The site on the DUF7869 domain-containing protein from Spodoptera exigua posed a problem of mixed chemistry. Its helices presented leucine, isoleucine and methionine among charged and polar side chains, so a binder had to cover a greasy patch without leaving the neighbouring polar groups buried and unpaired. All structures and binding effects described here came from computation rather than measurement.

Target sequence: MAKSLQNQLRTDMELAKNNPTVETLTFDLQKTLPLPRIPTNIVFYKRQLWVYNLGIHTGSKDEAHCNVWVEGEAGRGAQEVGSCLIKHITERLDDNVKFLILWSDSCGGQNRNIKLILMLKAMLNEHPSLDQINIKFLESGHSFLPNDTDFGKIECALKRQQRLYTPDDYIHVMKTCKKKSNACAQDEK

Starting minibinder, 66 residues: MSLEEKLEELLKFYREGMELIKEIVEDFKGHPKYDPERILKSLIEIYVELFEEMIEEMIEEEEEEE

Here is the predicted structure of the unmutated complex.
């Protein structure tokens, strides 16, 4: 099962590269990041906020897009994931794309996925050019998404930093850690 | 599934659906390219279709049970 789904993911990513009417996006949440990020002892860490990053990786261009927000601005539920996807689809998706394929790993119960599906279906009804959205999930445990590689590069770049104090500090690292990476605050409109 | 259980499941689906619709419309206020009233209309239409499908499935199950 996991190998068959992994082959489908590879096929969908290649399809996006070869057909301008198709786009494939993979999306995943990075493990939480501390704010501030300081190389000192854990006492200071106890007063920290968490930074969240939803990574979206494009099949057509192999680009990593980071959507960053801070604990207290929003949670990590289906509404935040859906909002990041809607922003990307509305603002970054090529107008020629008619068929959109979305991939993620299994992220919990069916109920969280239902809200995401409803958000995407409602958006699709109002989207000017997109005809269809297919959403697909890998099985947990033995799955690999392009996002995992993107997050690994971010983590390597973060290890080279002395201190990060603001969400913008994280965004800068994410923008500069590899050639095809972009990042922005989730609350940007 | 008994009739009472089917009715309770339908009522739960309706209540949860209305709350989800409310939450989703609020989420779309952060996306200025979409009109919240049109999003609401779309969600209601989608949910009515889902509700009709659920009812149809329950009727088919009733006809098969004996």
């Amino acid at each position: 099962m996991a190998k068959s789904l992994q082959n489908q993911l590879r096929t969908d990513m290649e399809l996006a590269k070869n057909n301008p009417t198709v786009e494939t996006l993979t999306f995943d949440l990075q493990k939480t990041l501390p704010l501030p990020r300081i190389p000192t002892n854990i006492v200071f860490y106890k007063r920290q906020l968490w930074v969240y990053n939803l990574g979206i990786h494009t099949g057509s261009k192999d680009e990593a897009h980071c959507n960053v927000w801070v604990e207290g601005e929003a949670g990590r539920g289906a509404q935040e994931v859906g909002s990041c996807l809607i922003k990307h689809i509305t603002e970054r998706l090529d107008d020629n794309v008619k068929f959109l394929i979305l991939w993620s790993d299994s992220c919990g119960g069916q109920n969280r996925n239902i809200k995401l599906i409803l958000m995407l279906k409602a958006m699709l009804n109002e989207h000017p050019s997109l005809d269809q959205i297919n959403i697909k999930f890998l099985e947990s445990g033995h799955s690999f998404l392009p996002n995992d590689t993107d997050f690994g590069k971010i983590e390597c770049a973060l290890k080279r930093q002395q201190r990060l104090y603001t969400p913008d500090d994280y965004i800068h690292v994410m923008k500069t850690c590899k050639k095809k990476s972009n990042a922005c605050a989730q609350d940007e409109k | 599934m008994s009739l009472e259980e089917k009715l309770e499941e339908l009522l739960k689906f309706y209540r949860e659906g209305m709350e989800l619709i409310k939450e989703i419309v609020e989420d779309f206020k952060g996306h200025p390219k979409y009109d919240p009233e049109r999003i609401l209309k779309s969600l209601i239409e989608i949910y009515v279709e889902l509700f009709e499908e659920m009812i149809e499935e329950m009727i088919e199950e009733e006809e098969e049970e004996e």

The starting binder was the first parent, meaning the best design so far. Its first helix laid L20, I24 and F28 across target I86, K115, L118, M119 and M123, while E23 and D27 formed salt bridges with target K115. In the binder's loop, H31 and Y34 hydrogen-bonded to target S83 and T90, respectively. Its second helix ran along the target from L118 to E126.

Carrying L20F, D27L, F28L and I39A, the binder formed a far weaker predicted interaction than the parent. No reliable pose emerged. Leucine could not keep the salt bridge from binder D27 to target K115, and the smaller side chains at 28 and 39 may have left target M119 and A122 poorly covered.

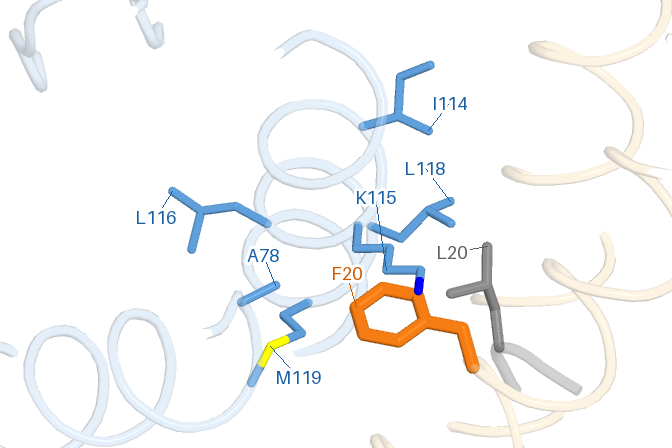
Binder L20F is shown with the old side chain in gray, the new one in orange, and target residues including K115, L118 and M119 in blue. Each close-up shows one of several predicted models, with close polar atoms joined by dashes; the description keeps to bonds found in a majority of the models.

When D27E, Y34H, R38D and L43F were introduced, the modelled complex was far weaker, and its geometry was uncertain. Binder R38 had paired with target E126, so aspartate plausibly turned an attraction into a repulsion, although its effect was not isolated.

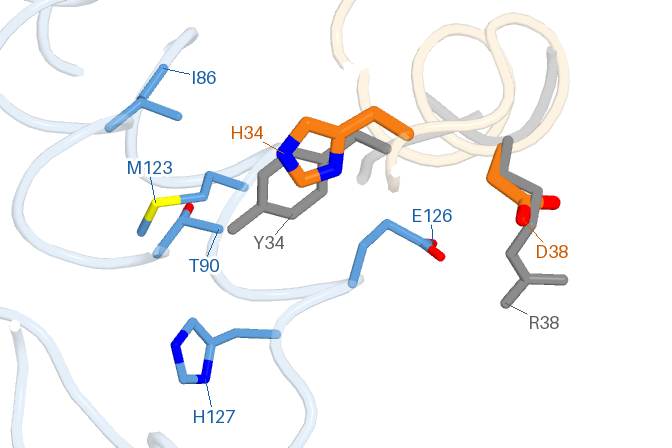
Binder Y34H and R38D are overlaid on the parent's pose near target T90, M123 and E126.

Per the model, E23Q and I46V probably impaired recognition severely. The binder could not be placed with confidence. Glutamine removed a charge that had paired with target K115, and valine shortened a side chain that had rested on target K121. Either conservative change could have mattered.

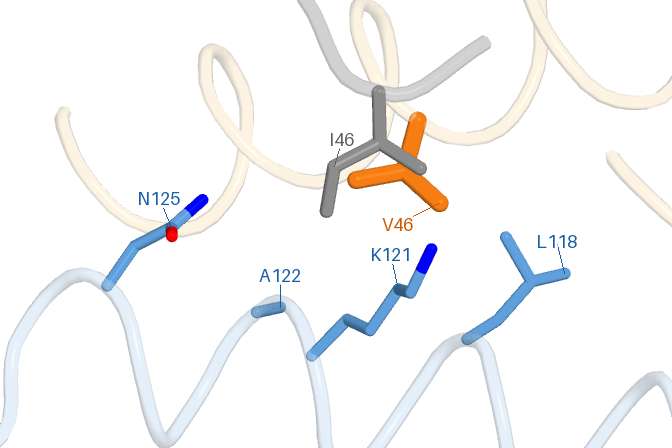
Binder I46V is shown beside target L118, K121, A122 and N125.

Together, F28V, R38K and L43K rendered the binder far less sticky in the prediction, with no settled pose. The binder's F28 ring had covered target I86, M119 and M123, a span that valine was unlikely to match. Lysine at 43 also brought a charge to a position facing nonpolar target L118 and A122.

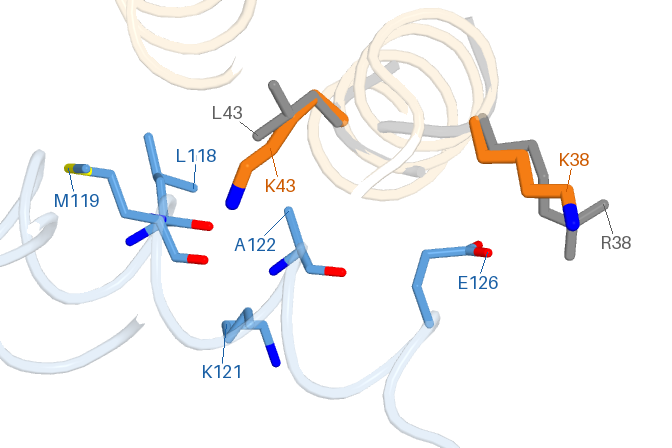
Binder L43K and R38K are overlaid on the parent's pose near target L118, A122 and E126.

With Y34W, L43Y and I46T made, binding was expected to be poorer. The new contacts could not be established. Tryptophan lacked the hydroxyl with which binder Y34 could bond to target T90, and the other substitutions added polar groups where aliphatic side chains had met the target.

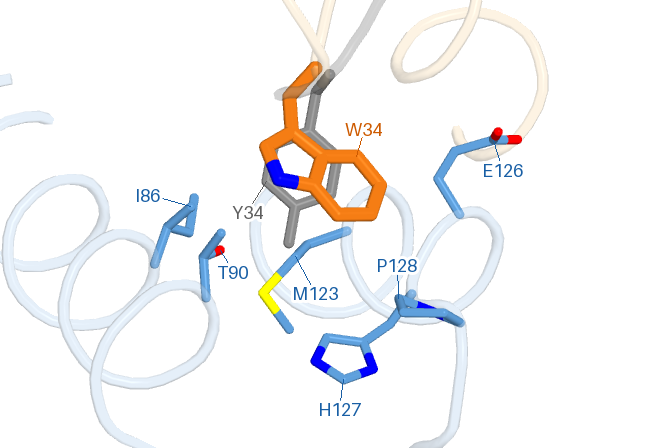
Binder Y34W is overlaid on the parent's pose among target T90, M123, E126 and H127.

Carrying E23Q, R38G and L43V, the binder had a weaker computed interaction than the parent and no dependable placement. It had given up the charges that paired with target K115 and E126, and glycine may also have loosened its second helix.

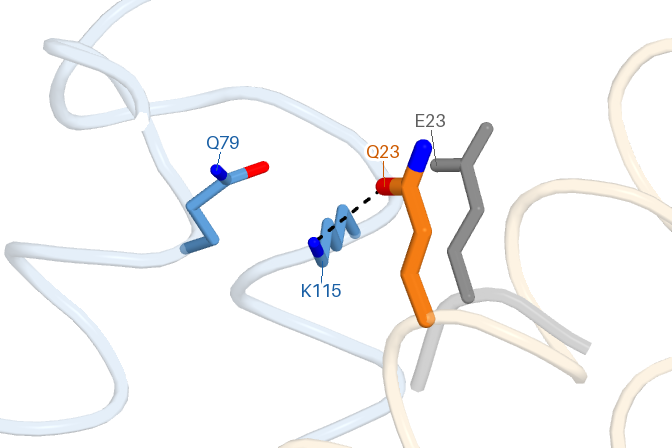
Binder E23Q is shown with target Q79 and K115.

When E23Y, D27Y, G30A and R38N were introduced, the predicted complex was much weaker and poorly defined. Binder G30 had only grazed target K189. The likelier cause was the loss of both acids facing target K115, along with the arginine facing target E126.

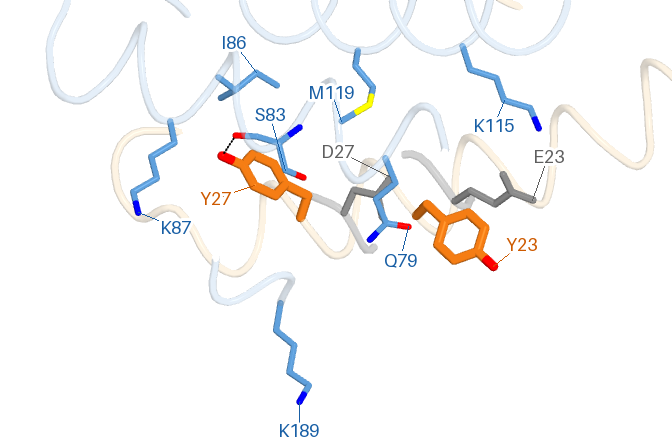
Binder D27Y and E23Y are shown near target Q79, S83, K115 and M119.

According to the model, D27H and F28L probably did great harm to recognition. These adjacent binder positions had both contacted target M119, so losing an acid and a broad ring may have disturbed a shared patch. No trustworthy pose was available to support that reading.

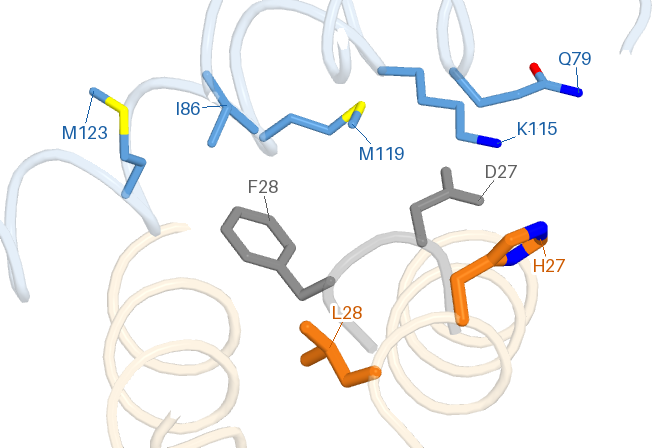
Binder D27H and F28L are overlaid on the parent's pose near target I86, K115, M119 and M123.

The combination of L20E, D27E, Y34Q and R38M left the modelled binder far less sticky and its position unresolved. Extra negative charge near target K115 apparently did not make up for removing the loop's tyrosine ring and the salt bridge to target E126.

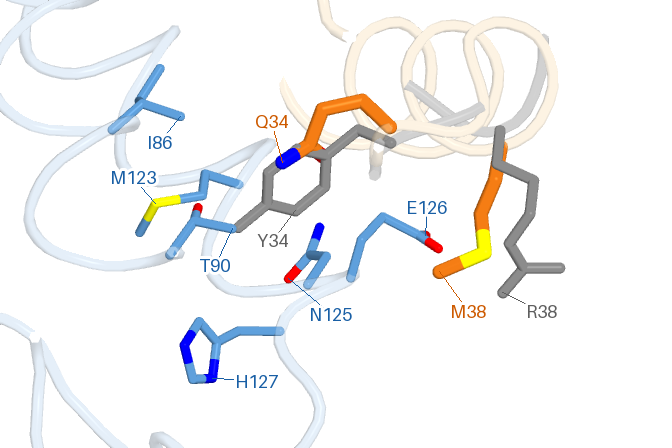
Binder Y34Q and R38M are overlaid on the parent's pose near target T90, M123 and E126.

With L20M and H31F made, binding was predicted to be better, and this design became the parent. Binder M20 kept leucine's contact with target K115 and also reached L118. Binder F31 lost histidine's hydrogen bond to target S83 but still lay against S83, I86 and K87. A flexible methionine and a greasier ring may have suited these surfaces, though neither was tested alone. Elsewhere, binder Y34 gained a hydrogen bond to target H127, while binder D27 lost its salt bridge to target K115 and now bonded to Q79 and S83.

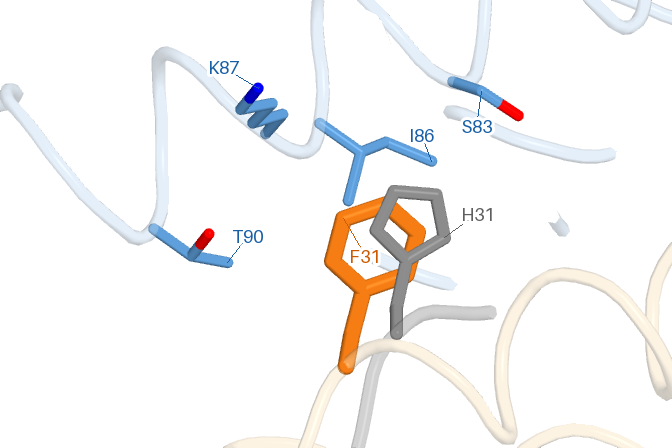
Binder H31F is shown with target S83, I86, K87 and T90.

Carrying K33Q and I39Q, the binder formed a far weaker predicted interaction than its new parent, without a clear docking position. Binder K33 had leaned on target T90 and H127, and binder I39 on target A122 and E126. A polar amide was probably a poor replacement for isoleucine against the small, nonpolar alanine.

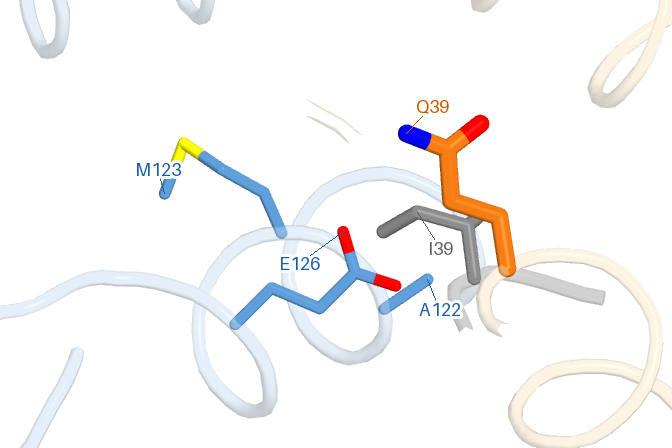
Binder I39Q is shown beside target A122, M123 and E126.

When M20L, D27G, Y34D and L43F were introduced, the computed complex was far weaker and its arrangement doubtful. Besides reverting position 20, this design removed the side chain bonded to target Q79 and S83. It also replaced the ring spanning target T90, M123, E126 and H127 with a short acid that E126 might repel.

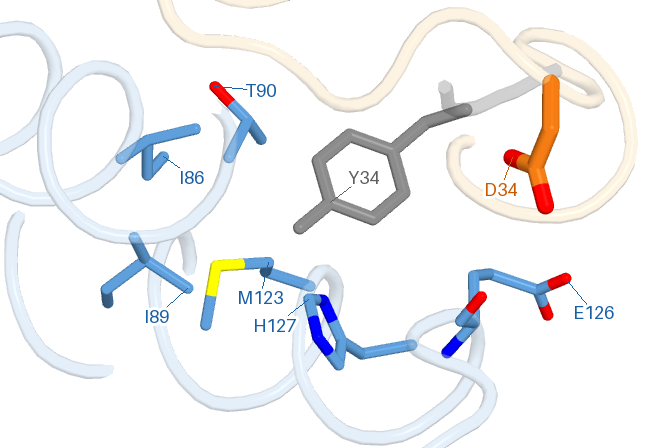
Binder Y34D is overlaid on the parent's pose among target T90, M123, E126 and H127.

Per the model, D27E, G30K, D35S and Y47F probably enhanced recognition, and all were carried forward. Binder E27 kept the hydrogen bonds to target Q79 and S83 and added packing against S83, perhaps through its extra methylene. Binder K30, S35 and F47 made no persistent target contact, so contacts did not explain any part they played. D27E had also appeared in designs that fared badly, but with other substitutions and a different parent.

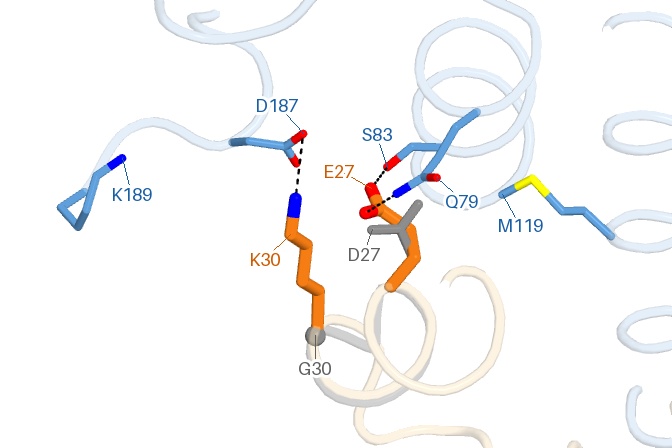
Binder D27E and G30K are shown near target Q79, S83 and K189.

Taken together, Y34F, S42V and I46G made the binder far less sticky in the model. Binder F34 kept most of the ring's packing but lost its contact and hydrogen bond with target H127. Binder V42 still met target A122 and N125 but could not bond to E126, and G46 gave up the contacts with target L118 and K121. Lost hydrogen bonds, lost packing and a more flexible helix could all have contributed.

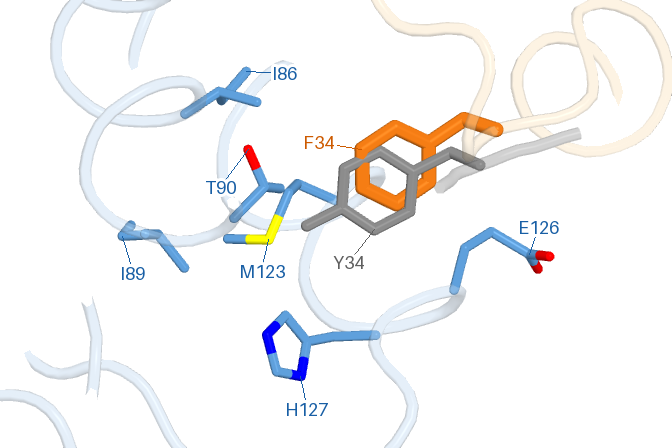
Binder Y34F is shown among target T90, M123, E126 and H127.

With L43A, L50F and M54A made, binding was expected to be better, and these substitutions were kept. Binder A43 only brushed target L118 and A122, where leucine had sat firmly. However, binder F50 now covered target I114 and L118, and binder I46 gained contact with target A122. Position 54 had no lasting contact before or after. Trimming one side chain while enlarging another two turns along may have seated the helix better.

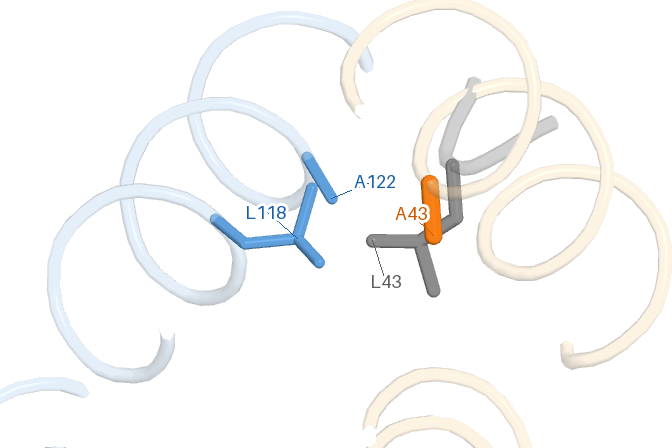
Binder L43A is shown with target L118 and A122.

That design was the best overall, with a confidently modelled interface and far better predicted binding than the start. It carried L20M, D27E, G30K, H31F, D35S, L43A, Y47F, L50F and M54A.

Final sequence: MSLEEKLEELLKFYREGMEMIKEIVEEFKKFPKYSPERILKSAIEIFVEFFEEAIEEMIEEEEEEE

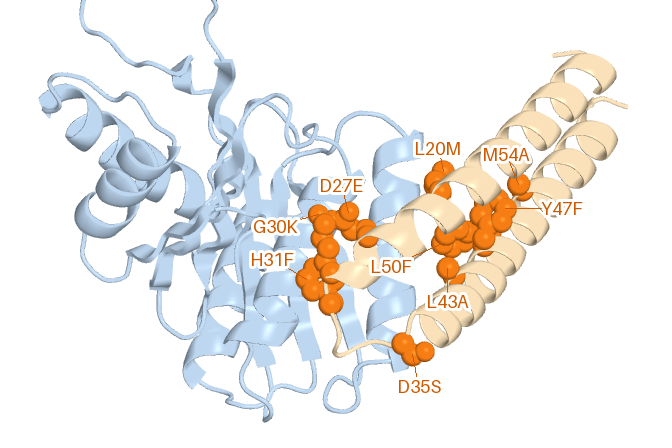
The whole final complex is shown with the target in pale blue, the binder in pale orange, and side chains that differ from the start as orange spheres.

The predictions favored a broad nonpolar face: binder M20, I24, I39 and I46, with aromatic rings at 28, 31 and 50, covering target I86, I114, L118, M119, A122 and M123. Around it they favored matched polar partners. Binder E23 paired with target K115, binder E27 with target Q79 and S83, binder Y34 with target H127, binder R38 with target E126, and binder S42 with target N125. Alanine was accommodated at binder position 43 alongside F50.

The predictions disfavored designs that removed the charges at binder positions 23 or 38, shrank F28 or I46, made I39 small or polar, or replaced Y34. Because substitutions always came in groups, these preferences applied most securely to the combinations tested.